The target was bacterial 6-carboxy-5,6,7,8-tetrahydropterin synthase.

Target sequence: MFELMVETSFSAAHRLKVGNKKCENLHGHNWKVQLFLSANELNKAGIVLDFKEAKRRLKKVAEPLDHSYLNELPFFKKIGPTSENIAGYLYQKLKVLFAKNKKIKINKVTVWESEGSTASYFS

Starting minibinder sequence: GVKLSKKEVKKIRKELEKMKGDDEAWVNIAAFVLENSGGKMSSKEFKKVAKSNDAESMIKLISKYLTSKKFLKKLLKELQ

Modelled complex:
């Protein structure tokens, strides 16, 4: 079994509601996103997937989040844009882009809100 | 909106030039303006200005959307 990791980043603002307290102020982060892929087999070129292609797909799903106010995006109007929900959102979008790659599994998407603070969504 | 004096514009421009290329800083400034705007700024305008690295575009956003000079003072203090 083989595992690949590719990563990208985006900058965005979000506001979270904490329990019964009033909403937090709108706040910006530089987010790092890591995509982990696995496969049991290599293709004829001896690879799972070209790293440039994997990174291109990761960047494509992250692009709508970049320099945005996440709370106004359709996906985040009903659920808050927490690191956990951002990871889940990105995972679901990547699942669509990888649907034709039957031999490739998305293991997880990891989102870094800051150094040392991550949330992951698993298959 | 607020009217910005020539002195205020010059100070804001100076601070924004120090932050050119700092994506998080520009997103945070745009977020501050939106937070203190009464919420009328569109997502499209937010993204355009936050991504621009253009001080004049951000100055226009500040003038257009901030609701009072007290928020301008607070913004300038946070930029220091």
């Amino acid at each position: 079994m083989f595992e690949l990791m590719v990563e990208t980043s985006f900058s965005a603002a979000h506001r979270l509601k904490v329990g019964n307290k009033k909403c937090e102020n709108l706040h910006g982060h530089n987010w790092k996103v890591q995509l982990f892929l696995s496969a049991n087999e290599l293709n004829k070129a001896g690879i799972v997937l070209d790293f440039k292609e994997a990174k291109r797909r990761l960047k494509k799903v992250a692009e709508p989040l970049d320099h945005s106010y996440l709370n106004e995006l359709p996906f985040f109007k009903k659920i808050g844009p927490t690191s956990e929900n951002i990871a889940g959102y990105l995972y679901q979008k990547l699942k669509v882009l990888f649907a034709k790659n039957k031999k490739i599994k998305i293991n997880k998407v990891t989102v870094w809100e800051s150094e040392g603070s991550t949330a992951s969504y698993f298959s | 909106g607020v009217k910005l004096s020539k002195k205020e514009v010059k100070k804001i421009r100076k601070e924004l030039e120090k932050m050119k290329g700092d994506d998080e800083a520009w997103v945070n400034i745009a977020a501050f303006v939106l937070e203190n705007s009464g919420g009328k700024m569109s997502s499209k305008e937010f993204k355009k200005v936050a991504k621009s690295n253009d001080a004049e575009s951000m100055i226009k956003l500040i003038s257009k959307y901030l609701t009072s000079k007290k928020f301008l003072k607070k913004l300038l203090k946070e930029l220091q």

All structures and binding outcomes described here were computed, and none was measured in an experiment.

In the first step, Glu35→Met was predicted to make the binder hold the target more loosely. From the binder's second helix, Glu35 had formed a salt bridge with target Arg15 and rested against target Asn25. Methionine gave up both for a contact with target Leu26, which apparently could not make up for the lost charge pair. The starting design was kept.

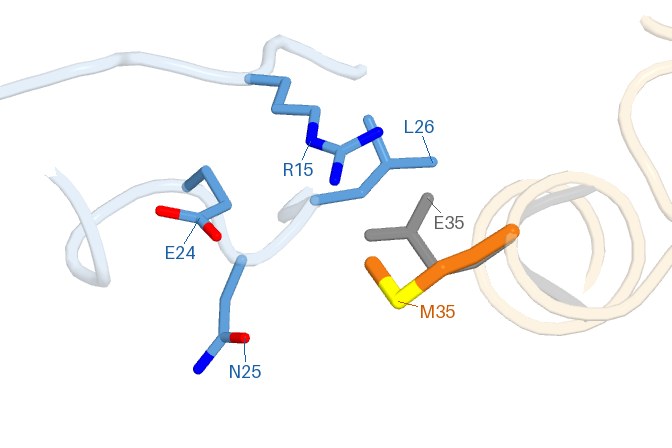
Glu35→Met beside target Arg15, Glu24, Asn25 and Leu26, with the old side chain in gray, the new one in orange and the target's residues in blue. Only one of the repeated predictions is pictured each time, with dashes for its possible hydrogen bonds; the description keeps to bonds found in a majority of the models.

The Ala50→Arg variant's predicted engagement with the target fell sharply. Ala50, in the third helix, had only grazed target His67. Arginine lay against that histidine and formed a salt bridge with target Glu63, but binder Asp23 lost its hydrogen bond to His67 and binder Lys51 lost contact with it. The long side chain probably disturbed the arrangement around the histidine, and it was rejected.

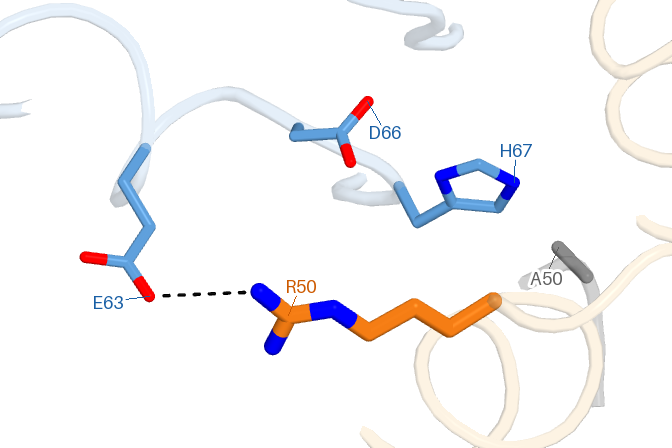
Ala50→Arg near target Glu63, Asp66 and His67, with the old binder laid onto the new pose.

Glu24→Arg produced essentially unaltered predicted binding and was not adopted. The glutamate, in the second helix, had met target His29 and Asn30, whereas arginine met target Gly28 and His29. A hydrogen bond to Asn30 involving the backbone was present in both. Tolerance of a charge reversal suggested that this position did not depend on a particular charge.

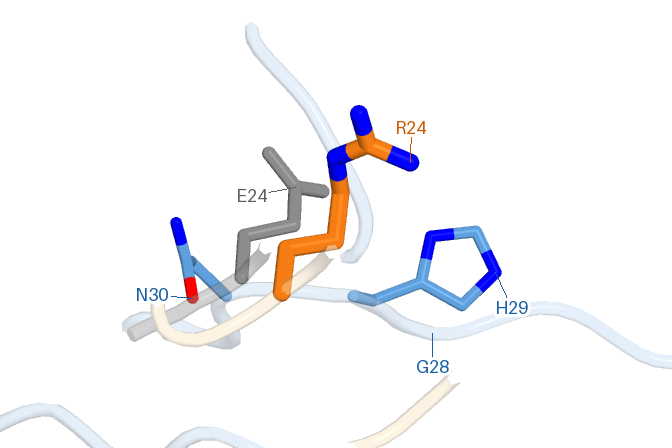
Glu24→Arg beside target Gly28, His29 and Asn30.

With Ala31→Gly, the binder was expected to bind more loosely. The alanine methyl group had rested on target Leu26 from the second helix. Glycine scarcely reached it, and binder Leu34 also lost contact with that leucine. Removing the methyl probably thinned a hydrophobic patch and may have made the helix less stable, so alanine stayed.

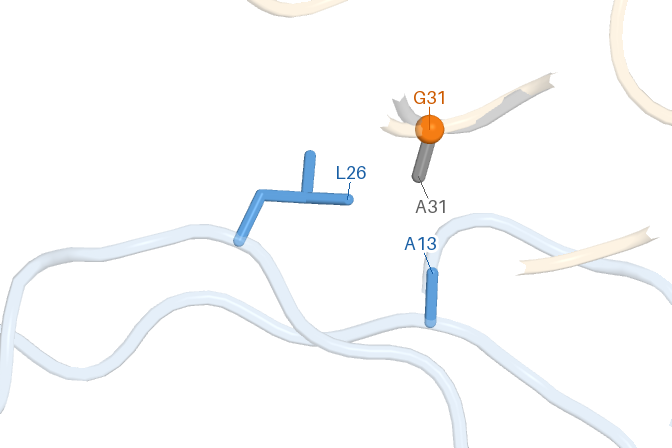
Ala31→Gly near target Ala13 and Leu26.

The Ser43→Arg variant's engagement with the target was predicted to strengthen. Serine, in the third helix, had hardly reached target Glu72, while arginine lay against both Glu72 and Leu73. Its length and its positive charge near an acidic residue plausibly helped, although no salt bridge was seen. Elsewhere, binder Ala31 and Glu35 gained contacts with target Tyr69, while binder Val27 and Asn28 lost some of theirs. This became the best design so far.

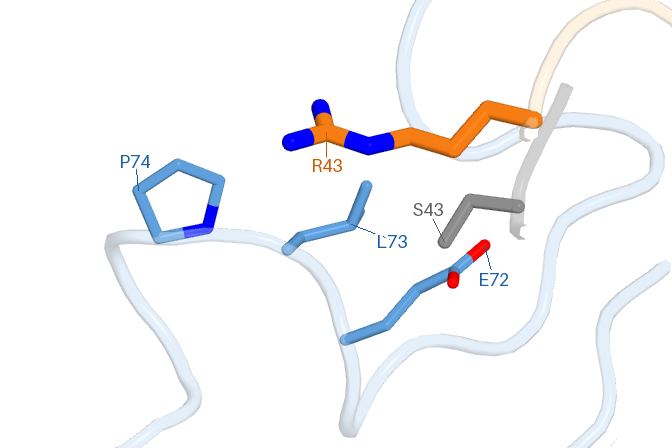
Ser43→Arg beside target Glu72, Leu73 and Pro74.

What Ala31→Val produced was much weaker predicted binding, and it was discarded. Alanine had by then been touching target Leu26 and Tyr69. Valine kept Tyr69 but exchanged Leu26 for target Ala13, and binder Phe46 lost contact with target His67. A β-branched side chain is both bulkier and less suited to a helix. Taken with the glycine result, this suggested a close fit for a single methyl group.

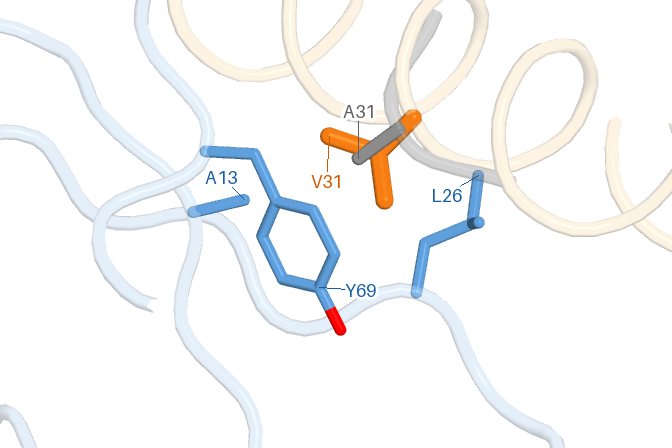
Ala31→Val among target Ala13, Leu26 and Tyr69.

With Thr67→Ala, in a loop of the binder, binding was predicted to loosen. Neither residue made lasting contact with the target, and the one change noted was a new salt bridge between binder Lys51 and target Asp66. The contacts did not explain the outcome, and threonine was retained.

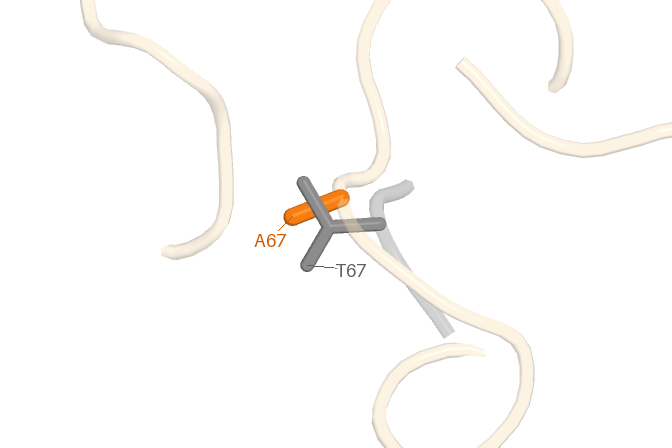
Thr67→Ala in the binder, with no target residue close enough to be drawn.

The Lys51→Ser variant's engagement was expected to fade. Both side chains touched target His67 from the third helix, and binder Val27 and Asn28 even regained contacts with the target's strands. Serine removed a charge and shortened the side chain, but the contacts gave no clear cause for the decline. Lysine stayed.

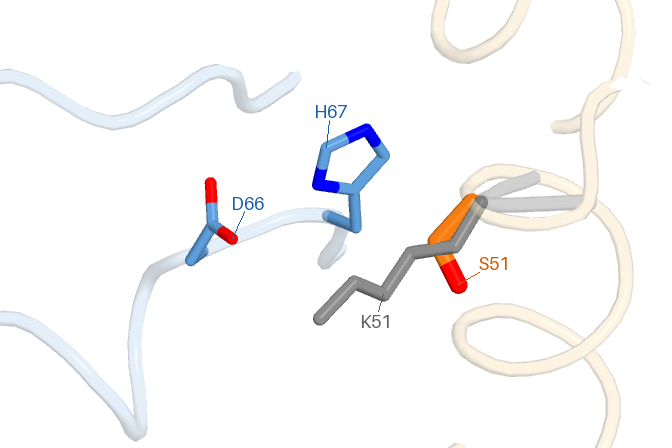
Lys51→Ser near target Asp66 and His67.

Asp23→Lys produced far weaker predicted binding. From the second helix, the aspartate had both touched target His67 and formed a hydrogen bond with it. Lysine kept the contact without the bond, and binder Ala50 slipped off the same histidine. A short carboxylate can accept a hydrogen bond from an imidazole ring, as a charged lysine cannot, which probably accounted for much of the loss. The replacement was rejected.

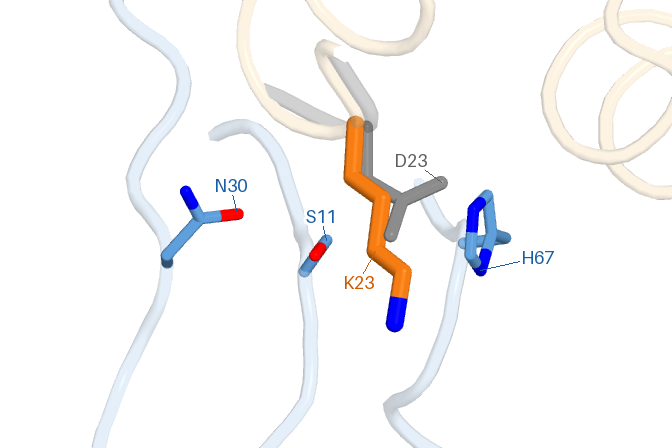
Asp23→Lys near target Ser11, Asn30 and His67.

With Arg43→Glu, the binder was modelled as binding more loosely. The contacts of arginine with target Glu72 and Leu73 gave way to glancing ones with target Pro64 and Leu73. Glutamate is shorter and would be repelled by Glu72, consistent with a preference here for a long, positive side chain. Arginine was kept.

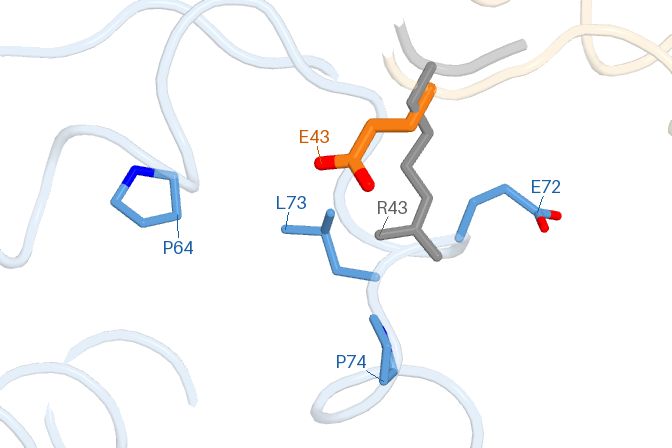
Arg43→Glu near target Pro64, Glu72, Leu73 and Pro74.

The Glu24→Ala variant's engagement was predicted to intensify. Alanine preserved the contacts with target Gly28 and His29, as well as the hydrogen bond from the binder's backbone to target Asn30, and binder Asn28 gained a contact with target His27. Since glutamate and arginine had performed alike, a long charged side chain seemed dispensable, and a small helix-favoring one may have sat more easily against the strand. This became the best design so far, with Arg43 carried forward.

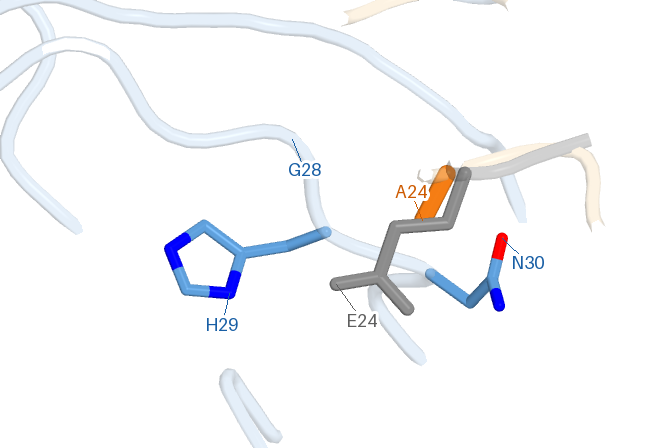
Glu24→Ala beside target Gly28, His29 and Asn30.

What Ser52→Ala produced was no appreciable change in predicted binding. This third-helix position had no persistent contact with the target in either form, so its hydroxyl group appeared to matter little to the interface. The replacement was not retained.

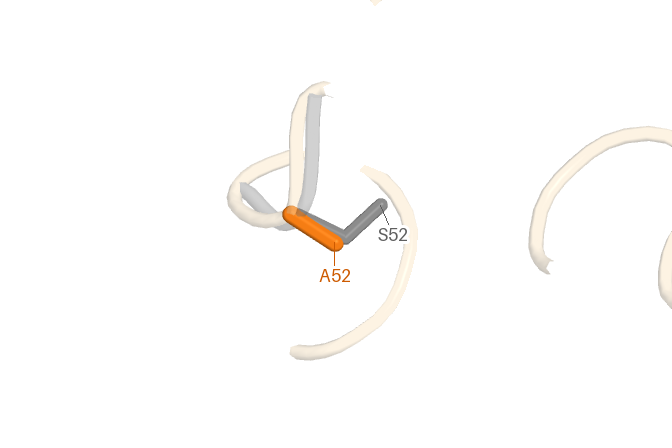
Ser52→Ala in the binder, with no target residue close enough to be drawn.

With Lys51→Phe, the binder was predicted to hold the target less tightly. The ring touched target His67 as lysine had, but binder Asp23 lost its hydrogen bond to that histidine, and binder Arg43 lost contact with target Glu72. An aromatic group thus brought no new partner and may have unsettled existing ones. Like serine, it also removed the charge, and it was set aside.

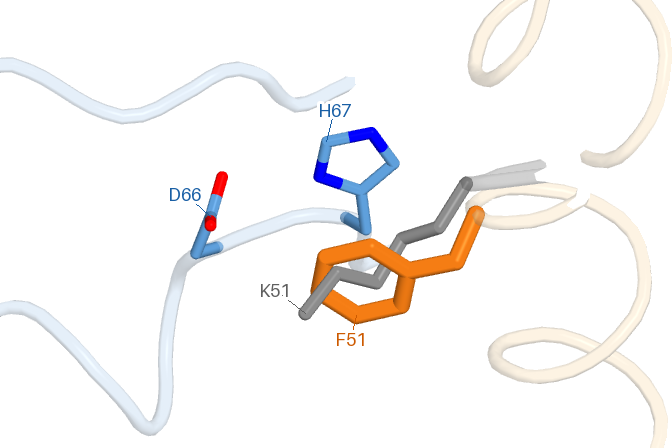
Lys51→Phe near target Asp66 and His67.

The Lys51→Arg variant's predicted engagement remained steady. Arginine kept the contact with target His67 and added a salt bridge to target Asp66, while binder Arg43 lost contact with target Glu72. The gain and loss may have offset one another, and the best design so far was unchanged.

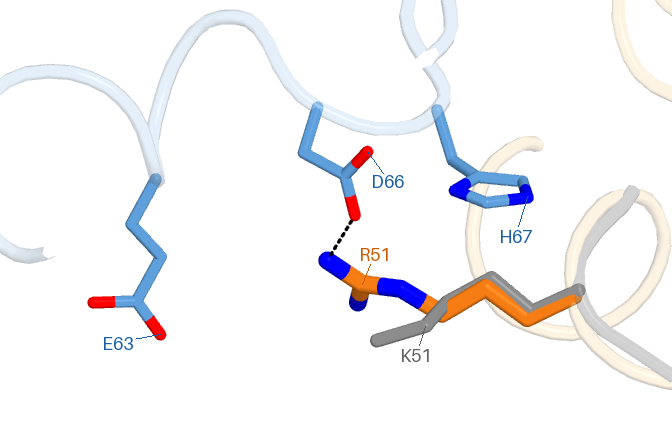
Lys51→Arg near target Glu63, Asp66 and His67.

Lys47→Ile produced weaker predicted binding and was dropped. In this model the third-helix lysine had only brushed target Glu63, Asp66 and His67, and isoleucine brushed His67 alone. Binder Asp23 also lost its hydrogen bond to His67, and binder Phe46 its contact with that residue. Even with little direct contact, a flexible positive side chain probably suited this acidic stretch better than a branched hydrophobic one.

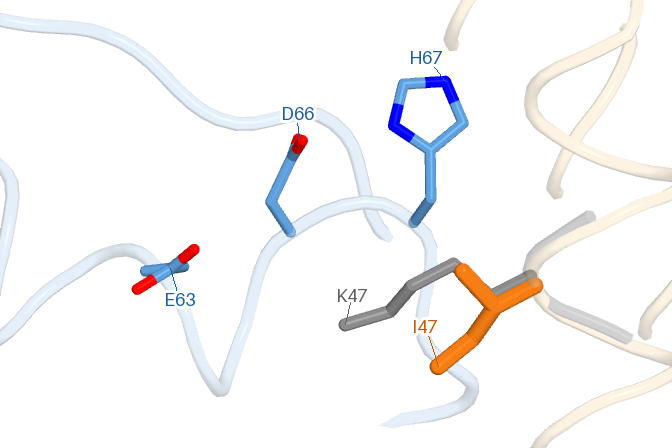
Lys47→Ile near target Glu63, Asp66 and His67.

With Glu35→Lys, looser binding was predicted. Glutamate had paired with target Arg15, touched target Leu26 and Tyr69, and formed a hydrogen bond with the tyrosine. Lysine lost these interactions and placed its positive charge beside Arg15, and the bond from binder Asp23 to target His67 also disappeared. Together with the methionine result, this pointed to a need for an acidic residue, and glutamate remained.

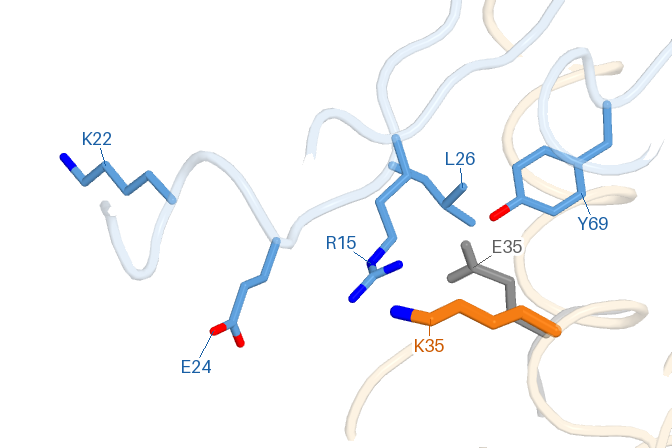
Glu35→Lys near target Arg15, Lys22, Glu24, Leu26 and Tyr69.

The Asn28→Phe variant's engagement was expected to strengthen. Asparagine, in the second helix, had touched target His27 and Gly28. Phenylalanine kept His27 and reached target Leu26 in place of Gly28. Its ring probably covered more nonpolar surface, extending the patch to which binder Ala31 already contributed. It joined Ala24 and Arg43 in the best design so far.

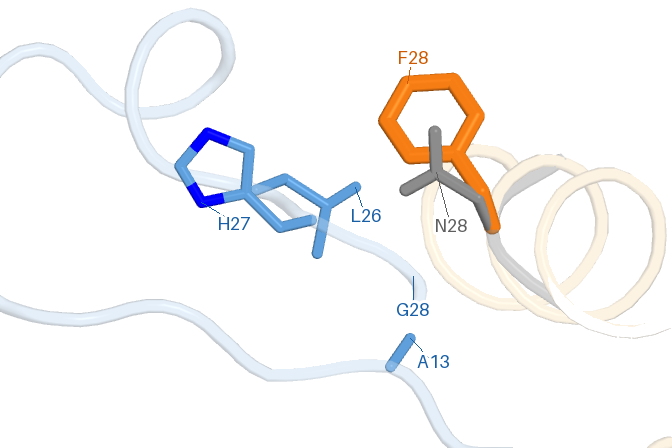
Asn28→Phe near target Ala13, Leu26, His27 and Gly28.

What Lys51→Asp produced was much the same predicted binding, and it was not adopted. Aspartate still touched target His67, although binder Ala50 lost that contact and binder Lys47 lost a hydrogen bond to the backbone of target Glu63. Lysine, arginine and aspartate had all been tolerated here, unlike serine and phenylalanine. Carrying a charge may therefore have mattered more than its sign, though the contacts did not show why.

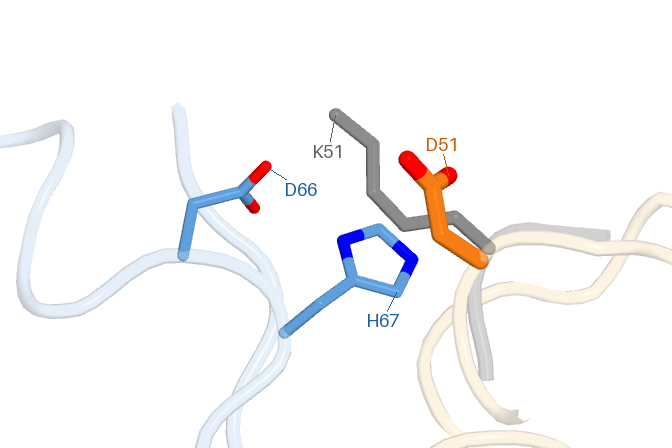
Lys51→Asp near target Asp66 and His67.

The best design overall carried Glu24→Ala + Asn28→Phe + Ser43→Arg. It was predicted to bind far better than the starting design, and its interface was modelled with confidence.

Final sequence: GVKLSKKEVKKIRKELEKMKGDDAAWVFIAAFVLENSGGKMSRKEFKKVAKSNDAESMIKLISKYLTSKKFLKKLLKELQ

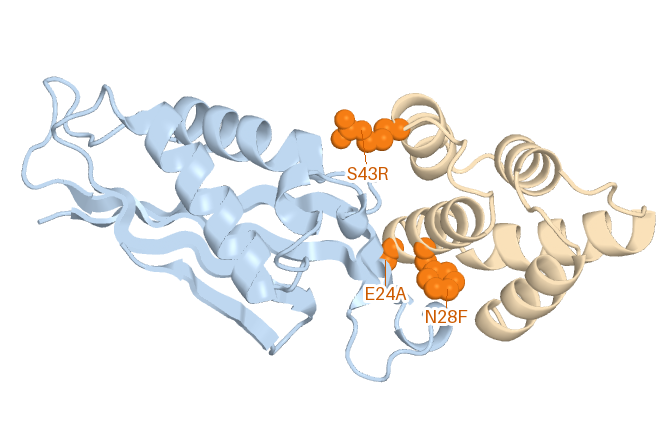
The whole final complex, with the target in pale blue, the binder in pale orange and the side chains that differ from the start as orange spheres.

The predictions favored a binder whose second and third helices closed around target His67 and covered target Leu26 and Tyr69. At His67, they favored the hydrogen-bonding Asp23, accompanied by binder Val27, Phe46, a small Ala50 and a charged residue at position 51. Over the Leu26 and Tyr69 patch, they favored an aromatic ring at binder position 28 and alanine at 31. Binder Phe32 and Leu34 also lay on this patch, although they, like Val27 and Phe46, were never varied. Alanine was preferred at binder position 24, where the backbone supplied the hydrogen bond to target Asn30.

Around these contacts, the predictions favored complementary charges: binder Glu35 against target Arg15, binder Arg43 beside target Glu72, and binder Lys47, which formed a salt bridge with target Glu63 in the final model. They disfavored reversing the charge at binder positions 23, 35 or 43, placing hydrophobic residues at 35, 47 or 51, and substituting serine at 51 or alanine for the binder's loop residue Thr67. Above all, along with preserving Asp23, they argued against enlarging the alanines at 31 and 50, where added bulk was predicted to be costly even when it brought a new contact.